How does a small helical protein grip a surface that mixes oily side chains with exposed backbone? Nonpolar groups gain from being covered, but a backbone group shut away from water needs a new hydrogen-bonding partner. That is the problem posed by this site on an isochorismatase-like domain-containing protein from unclassified Limnohabitans.

The target's sequence: MQHTTTQSPDIGNTALILIDEPTNHPVWHGQTSLQALKHNTCVLHQFAIGTGMPIICLRPQNSAHPTGRHHSHVMTTWDGPCFKQACLATQKRHFVIAGATTESHLVGPAIQALDHGFEVHVMQDACGAGHAIDEALAWRYLDRSGAQLRTTRTMVAELVDHWASPVGAVAFSVLM

The 80-residue starting binder: SSEFEKIAEKYIKMFKDFIEENKERINEKELVKSEYKLFVKVVKKYGKFLKKIGKKPEVLEKVAKEFLKIQKNRVRGLFN

Computed backbone of the complex, before any changes:
């Protein structure tokens, strides 16, 4: 009954949205290298698996990150109403978003989640891009729309309540 | 090896045994394999860290025991 209206993200109120990246795409123009993109999305994915955080996987591909039936929903073809339903089904208010491409495939879901009243955290070091100017404009748009632009390491660290716990052990293992 | 390694192996075996006991009920075999591999990685790496910084082995056992309970419940959520 007694409830604050301001809530930081924690492991119990956060879900992951992972937009799978094309492993065979030849052209990357973004600020995040392909190697960093793969590493940081793997960190987020492994953290979610190890902590039981719900995962919404968009546009799954045969990538370096296992995708599919992890704890939540897989959406092979973009469908705004289905995405809303997947978000609501998690029963979470915070969504961590990562993947590729920022400008083409991430902005839409992020804006829709914001429009539905969710708190959106975009992992700037875990997002890939195909066009530098479009990427720069996408980051500006996301920021102005109320998305919180964060880094993978700081996001994982914030989700750890205390380090002598299962969540802390998982966080240590994926960050180190 | 150390007490940390023995504790890690104990809880890894307990999770492996749990998965084996319930293998016919598991639909999402690849997901469960992924969760098992992650459990092994976490318990071993966290144990090595705790040993390096001089913590008692009992810290690892408390965390591994709690983590095992959580992981078992998640696997049960993947049954038919």
């Amino acid at each position: 009954m007694q409830h604050t209206t301001t809530q930081s993200p924690d492991i119990g109120n956060t879900a992951l949205i992972l937009i799978d990246e094309p492993t065979n795409h030849p052209v990357w123009h973004g600020q995040t290298s392909l190697q960093a993109l793969k590493h940081n999305t793997c960190v987020l994915h492994q953290f979610a698996i190890g902590t039981g955080m719900p995962i919404i996987c968009l546009r799954p591909q045969n990538s370096a990150h296992p995708t599919g039936r992890h704890h939540s929903h897989v959406m092979t073809t973009w469908d705004g109403p289905c995405f809303k339903q997947a978000c609501l089904a998690t029963q979470k208010r915070h969504f961590v978003i990562a993947g590729a491409t920022t400008e083409s495939h991430l902005v839409g879901p992020a804006i829709q989640a914001l429009d539905h009243g969710f708190e959106v955290h975009v992992m700037q070091d875990a997002c890939g891009a195909g066009h530098a100017i479009d990427e720069a404009l996408a980051w500006r748009y996301l920021d102005r729309s109320g998305a919180q632009l964060r880094t993978t390491r700081t996001m994982v660290a914030e989700l750890v309540d205390h380090w002598a716990s299962p969540v802390g052990a998982v966080a240590f293992s994926v960050l180190m | 090896s150390s007490e940390f390694e023995k504790i890690a192996e104990k809880y890894i075996k307990m999770f492996k045994d749990f998965i084996e006991e319930n293998k016919e009920r598991i639909n999402e075999k690849e997901l469960v394999k992924s969760e098992y591999k992650l459990f092994v990685k976490v318990v071993k790496k966290y144990g090595k860290f705790l040993k390096k910084i001089g913590k008692k082995p009992e810290v690892l056992e408390k965390v591994a025991k709690e983590f095992l309970k959580i992981q078992k419940n998640r696997v049960r959520g993947l049954f038919n």

All the structures and binding effects here are computed, and none is measured.

The binder meets the target with its second helix (L38, V42, K45, Y46, F49) and its third (V63, E66, F67, I70, R74). Facing them are two stretches of the target, Q46 to G52 and W163 to M176, each part helix and part loop. Every step makes replacements in the best binder so far, called the reference, and is judged against it.

Q: Is binding to the target enhanced by L31→F + E35→Q + V42→E?

A: No, predicted binding is greatly diminished, and the complex cannot be modelled reliably. All three sit in helix 2. L31 only grazes target H70 and H71, and E35 target I49, but V42 nestles against target A169, V170 and S173. Burying a charge on that largely nonpolar patch is the likeliest cost, though it is not tested alone.

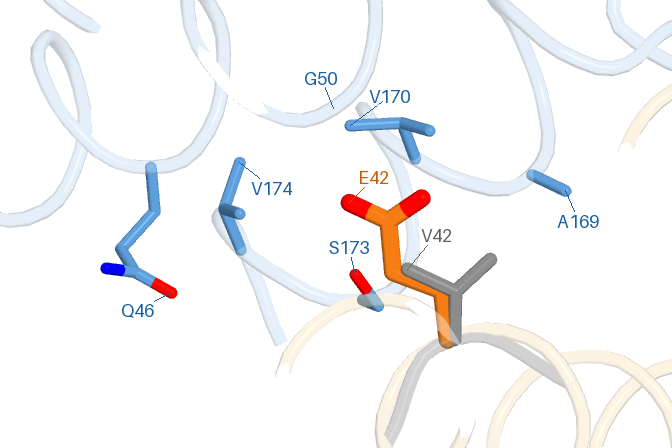
V42→E, overlaid on the reference pose near target A169, V170 and S173, with the old side chain gray, the new one orange and target residues blue. Dashes in these pictures mark polar contacts in a single prediction; the text goes by what most predictions agree on, which may be fewer bonds.

Q: Can I order F49→I + R74→A without worrying about losing binding?

A: No, predicted binding drops steeply, with no dependable pose. The binder's F49 lies against target F172, while R74 hydrogen-bonds to the backbone of target I49, G50 and T51. Isoleucine has no aromatic face and alanine no side-chain donor, so either loss could matter.

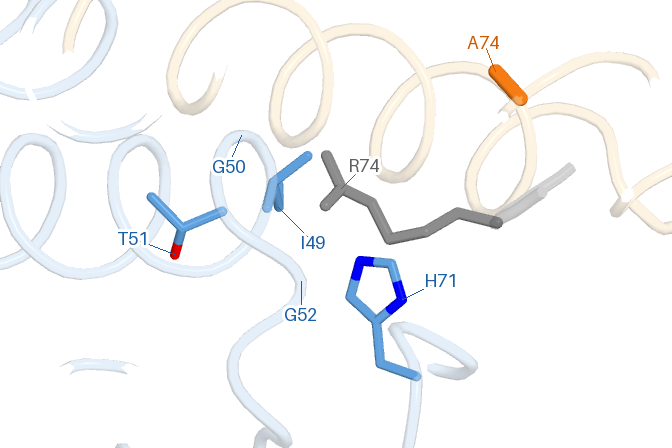
R74→A, overlaid on the reference pose beside target I49, G50, T51 and G52.

Q: Can you tell me whether E28→L + I70→L + R74→K damages the interface?

A: No, predicted binding holds about level, and the reference stays. Binder position 28, in a loop, has no lasting contact either way. Leucine covers target P166 as I70 does. Lysine keeps the hydrogen bond to target I49's backbone but gives up arginine's contacts with target G50, T51 and G52, which suggests that those are dispensable here.

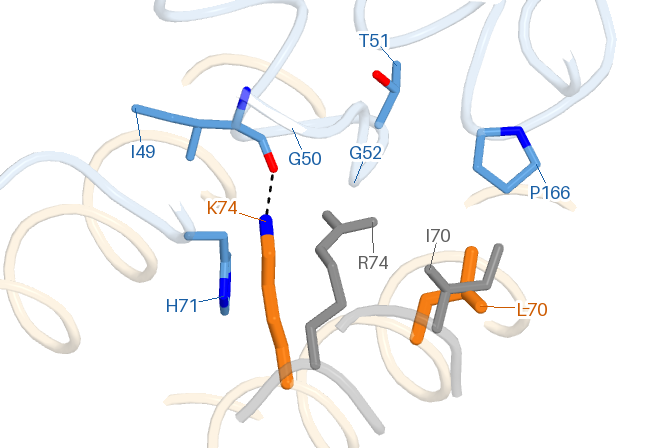
R74→K and I70→L, with target I49, G50, T51, G52 and P166.

Q: What would you expect if L38→I were applied to the binder?

A: Expect stronger binding, according to the prediction, and this becomes the reference. Both isomers rest against target Q46 and I49. Elsewhere, binder L31 picks up target S72, and R74 loses its bond to target I49's backbone. Isoleucine branches nearer the main chain and may fit more snugly, but the contacts do not settle why it helps.

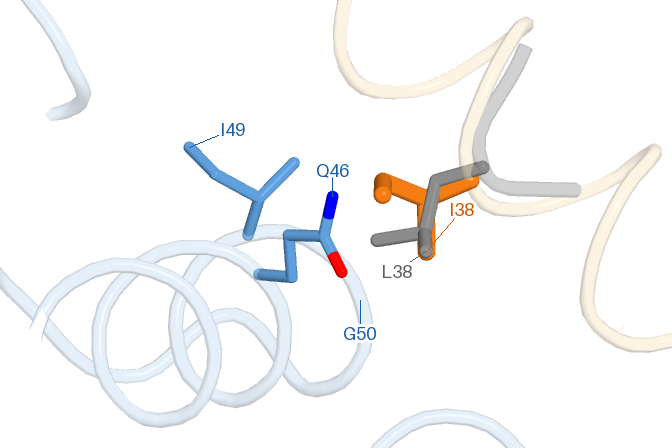
L38→I beside target Q46, I49 and G50.

Q: How's binding affected by E28→S?

A: Negatively, in the model. Neither side chain in this binder loop touches the target consistently. L31 leaves target S72 and R74 regains its bond to target I49, reversing the previous step's side effects. The cause may be indirect, and it remains unclear.

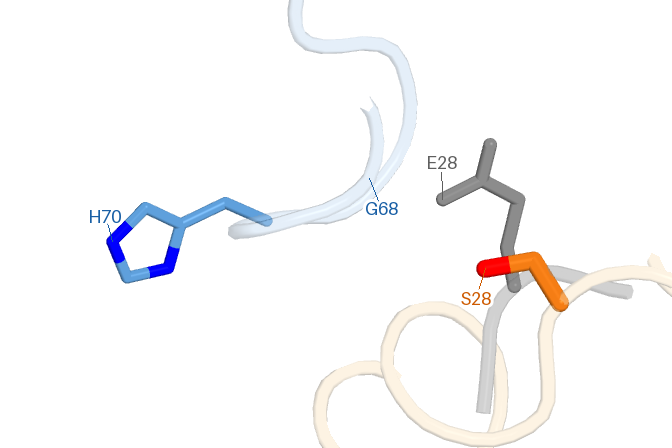
E28→S, with target G68 and H70.

Q: Is the interaction likely to be reinforced by K29→L + I38→F + F49→Y?

A: No, it is predicted to be badly undermined. Binder position 29 stays out of contact, and tyrosine still meets target F172. Phenylalanine at 38 keeps target Q46 but trades target I49 for G50, V170 and V174. Binder R74 regains target I49's backbone, while L31 leaves target S72 and K41 loses its hydrogen bond to target Q46. The ring may be too bulky here, although its companions could share the blame.

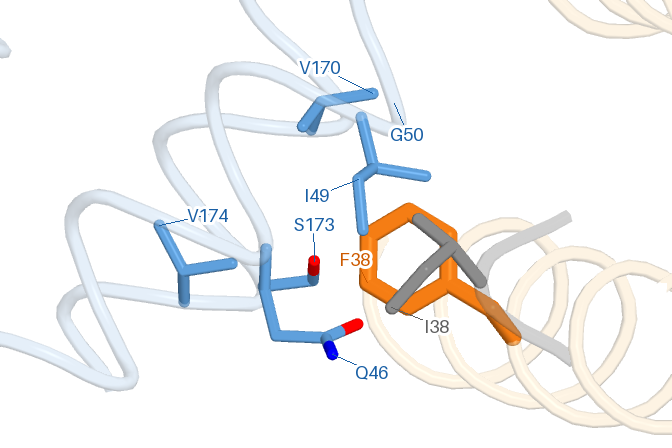
I38→F among target Q46, I49, G50, V170 and V174.

Q: Does E35→R + F67→Y enhance binding?

A: Yes, predicted binding is enhanced, and both replacements enter the reference. In helix 3, tyrosine keeps phenylalanine's contacts with target P166 and V170 and adds a hydrogen bond to the backbone of target G50, so one side chain links both stretches of the site. Binder E35 leans on target I49, whereas arginine only skims I49 and G52, and binder L31 loses contact with target H71. The new hydroxyl is an appealing explanation, but it is not isolated.

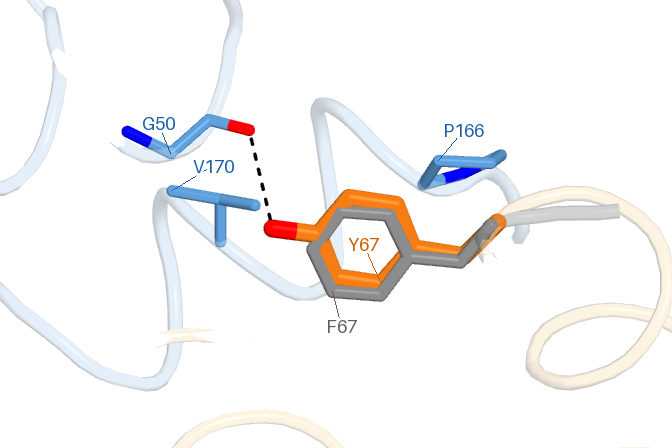
F67→Y, with target G50, P166 and V170.

Q: Can I order Y67→G and count on keeping the binding?

A: No, predicted binding falls sharply. Glycine loses all of tyrosine's contacts with target G50, P166 and V170, and the binder shifts. Its K45 and Y46 lose their backbone bonds to target M176 and W163, respectively, and its V63 leaves target P166. The side chain at 67 seems to brace the wider interface, and glycine may also loosen the helix.

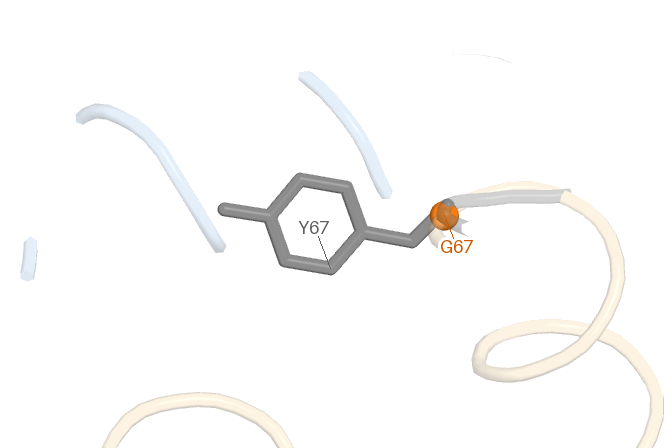
Y67→G, with the earlier binder overlaid on the new pose and no target residue near enough to draw.

Q: Would E30→D + V42→Y + E66→D damage the interface?

A: Yes, predicted binding suffers severely, and the binder's placement becomes uncertain. Its E30 has no regular partner, and E66 rests on target P166. Tyrosine probably overfills the space V42 occupies against target A169, V170 and S173, though two aspartates, both poor helix formers, could contribute.

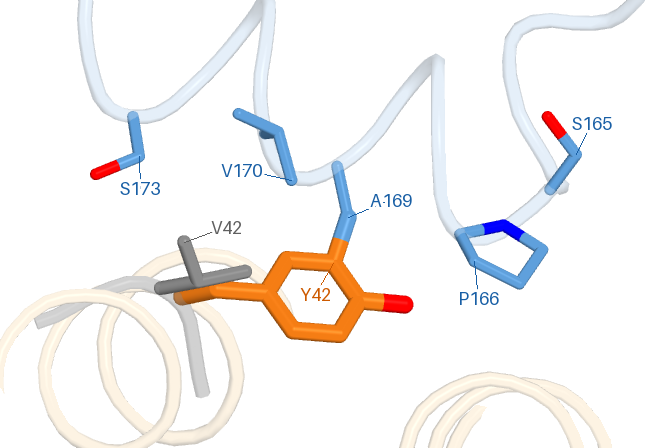
V42→Y, with target P166, A169, V170 and S173.

Q: What would you expect from Y46→K?

A: Expect much weaker binding, the prediction says, with no trustworthy arrangement of the pair. The binder's Y46 covers target A169 and hydrogen-bonds to the backbone of target W163. Lysine can donate a hydrogen bond too, but it is flexible and charged. This lone replacement suggests that the spot wants a rigid ring holding its polar tip in place.

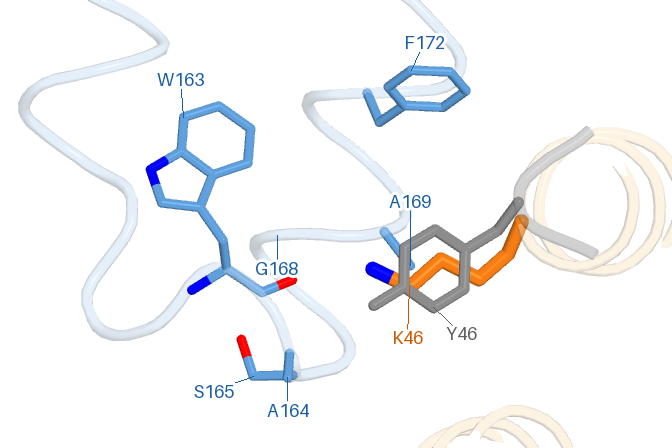
Y46→K, overlaid on the reference pose near target W163, A169 and F172.

Q: How's binding affected by F49→M + Y67→F + R74→V?

A: Very negatively, by prediction, and no convincing complex emerges. The binder gives up its ring against target F172, the hydroxyl that reaches target G50, and the arginine bonded to the backbone of target G50 and T51. Phenylalanine at 67 supports a pose in the starting binder, so the other replacements, or the combination, are more suspect.

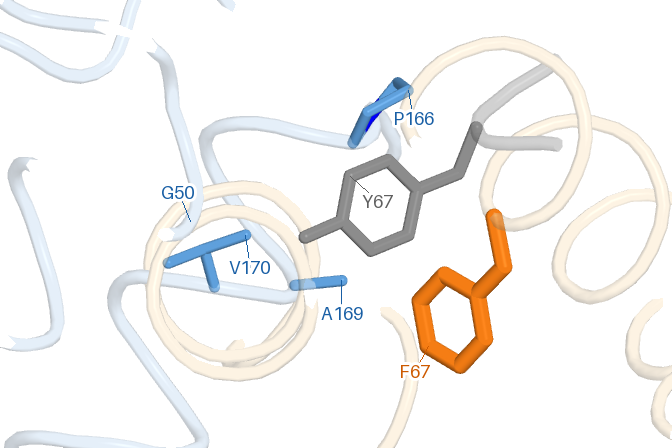
Y67→F, overlaid on the reference pose with target G50, P166 and V170.

Q: Is the interaction likely to be strengthened by I38→V + E66→F?

A: No, it is likely weakened. The shorter valine touches target I49 and G50 but no longer Q46. Phenylalanine lies on target P166 as glutamate does, and binder V63 loses target A164. Thinner packing at 38 is one plausible cause, which this pair cannot separate from the added bulk at 66.

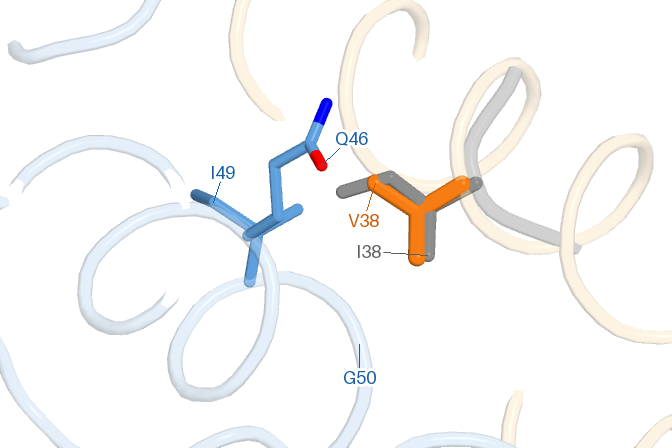
I38→V beside target Q46, I49 and G50.

Q: Is binding enhanced by the E28→H + I38→G variant?

A: No, predicted binding is diminished. In the current reference, binder E28 touches target H71; histidine does not, although binder L31 gains that contact. Glycine abandons target Q46 and I49, while binder K41 and K45 lose their bonds to target Q46 and M176, respectively. Stripping the side chain at 38 may unsettle this stretch of helix 2.

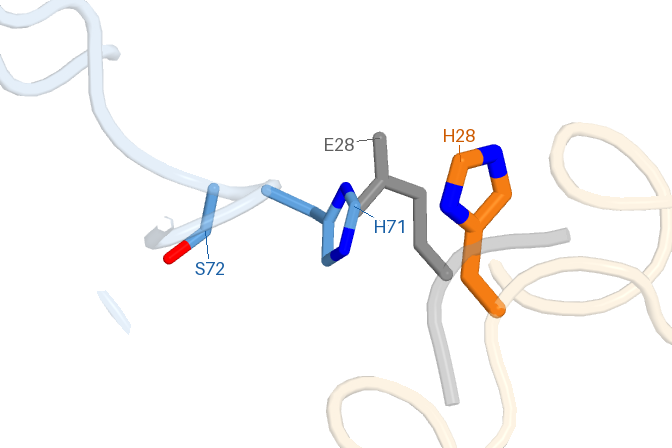
E28→H, with target H71 and S72.

Q: Can I order E30→Y + Y46→E without putting binding at risk?

A: No, predicted binding drops heavily, and the model cannot dock the binder with any certainty. Binder E30 has no stable contact to lose. Glutamate at 46, however, removes the ring over target A169 and cannot ordinarily donate the hydrogen bond to target W163's backbone. That fits the lysine result.

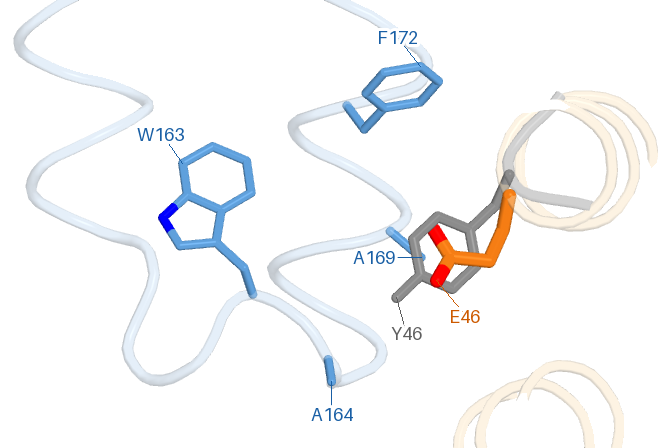
Y46→E, overlaid on the reference pose near target W163, A169 and F172.

Q: Could you tell me whether R35→K + Y46→L + Y67→S harms the interface?

A: Yes, predicted binding suffers greatly, leaving the pose in doubt. Binder R35 only brushes target I49 and G52, but the two tyrosines supply packing along with backbone bonds to target W163 and G50. Leucine has no polar tip and serine little reach. With both rings gone together, we cannot tell whether leucine alone would be tolerated.

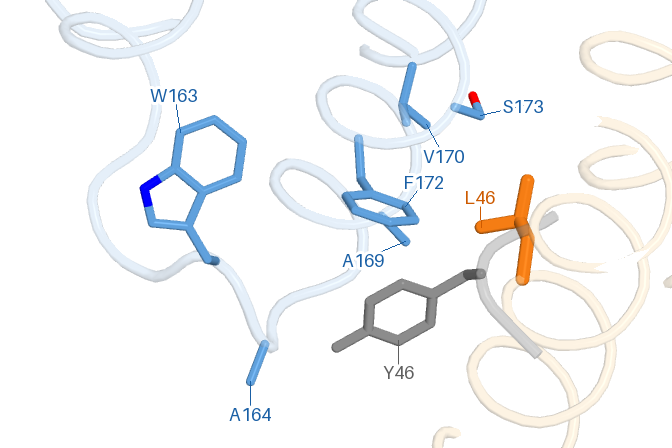
Y46→L, with target W163, A169 and F172.

Q: What would you expect if V63→T + Y67→A were tried?

A: Expect far weaker predicted binding. Binder V63 sits against target A164, S165 and P166, which the more polar threonine only grazes, along with A169. Alanine keeps target P166 but loses V170 and the bond to G50. Binder Q71 takes up that backbone bond, while Y46 loses its own to target W163. Supplying another donor apparently cannot make up for these losses.

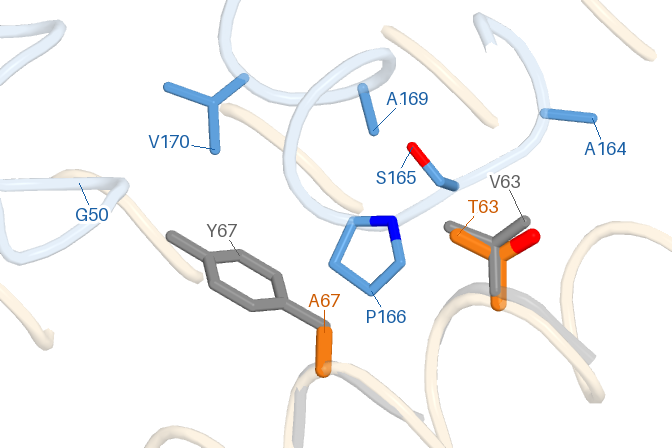
V63→T and Y67→A, with target G50, A164, S165, P166 and V170.

Q: How's binding affected by E30→R?

A: It isn't, really, in the prediction, so the reference stands. Glutamate makes no persistent contact, and arginine just brushes target H71. This position in helix 2 appears peripheral enough to accept a reversal of charge.

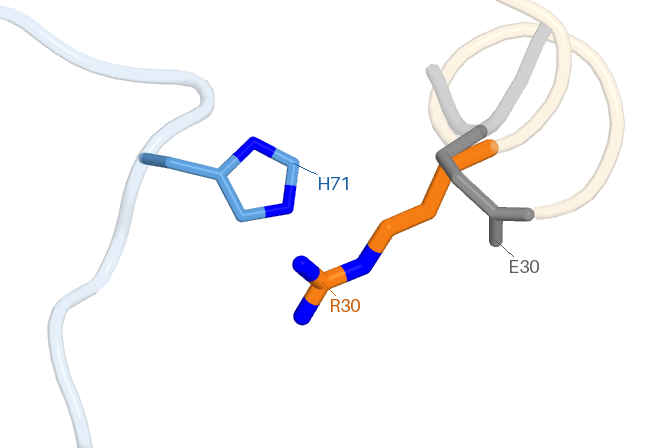
E30→R near target H71.

Q: Is the interaction likely to be reinforced by R35→I + E66→V + I70→M?

A: Yes, likely reinforced, and all three are kept. Isoleucine at 35 touches target I49 only lightly and drops arginine's slight contact with G52. Valine and methionine both lie on target P166, like their predecessors. Binder Q71 gains a backbone bond to target G50, and R74 exchanges its contacts with target T51 for a backbone bond to I49. Uncharged surroundings may suit the proline, but no one replacement can take the credit.

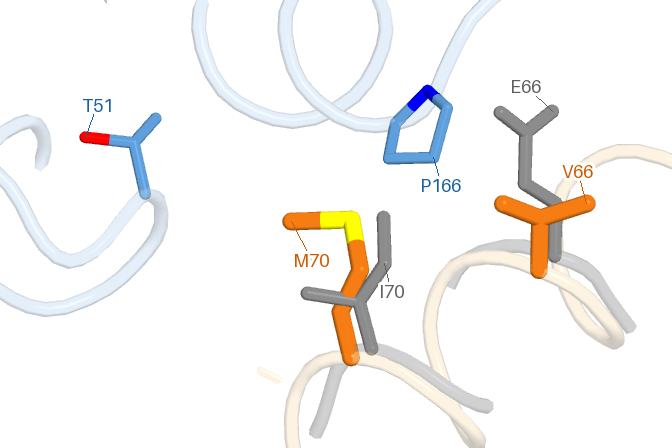
I70→M and E66→V, with target T51 and P166.

That variant is the best overall. It carries E35→I + L38→I + E66→V + F67→Y + I70→M relative to the start, is predicted to bind far better, and has a confidently modelled interface.

Its sequence: SSEFEKIAEKYIKMFKDFIEENKERINEKELVKSIYKIFVKVVKKYGKFLKKIGKKPEVLEKVAKVYLKMQKNRVRGLFN

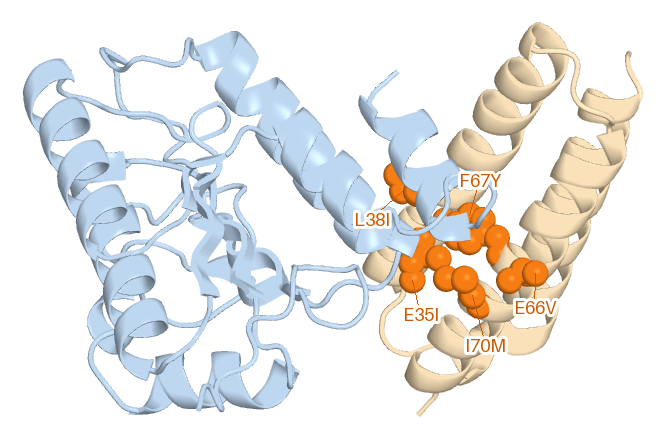
The final complex, with the target pale blue, the binder pale orange and the side chains that differ from the start as orange spheres.

So what does this target want? The predictions favor, first, tyrosines at binder positions 46 and 67, each combining a ring with a backbone hydrogen bond: one at target A169 and W163, the other at target P166, V170 and G50. Single replacements support the importance of both positions, although phenylalanine is workable at 67.

Around them, the predictions favor closely fitted nonpolar side chains. Isoleucine beats leucine at binder 38, against target Q46 and I49. On evidence from combined replacements only, they favor a small valine at binder 42, phenylalanine at 49 against target F172, and V63, V66 and M70 around target P166. Polar groups complete the modelled interface: binder K41 bonds to target Q46, while K45, Q71 and R74 reach the target's backbone. Lysine also seems acceptable at 74.

The predictions argue against charge at binder 46, small residues at 67 and, more tentatively, charge or bulk at 42, a ring or a shorter side chain at 38, and removing the ring at 49. Binder position 30 looks forgiving, but serine at 28 shows that even a residue without steady contact can lower predicted binding.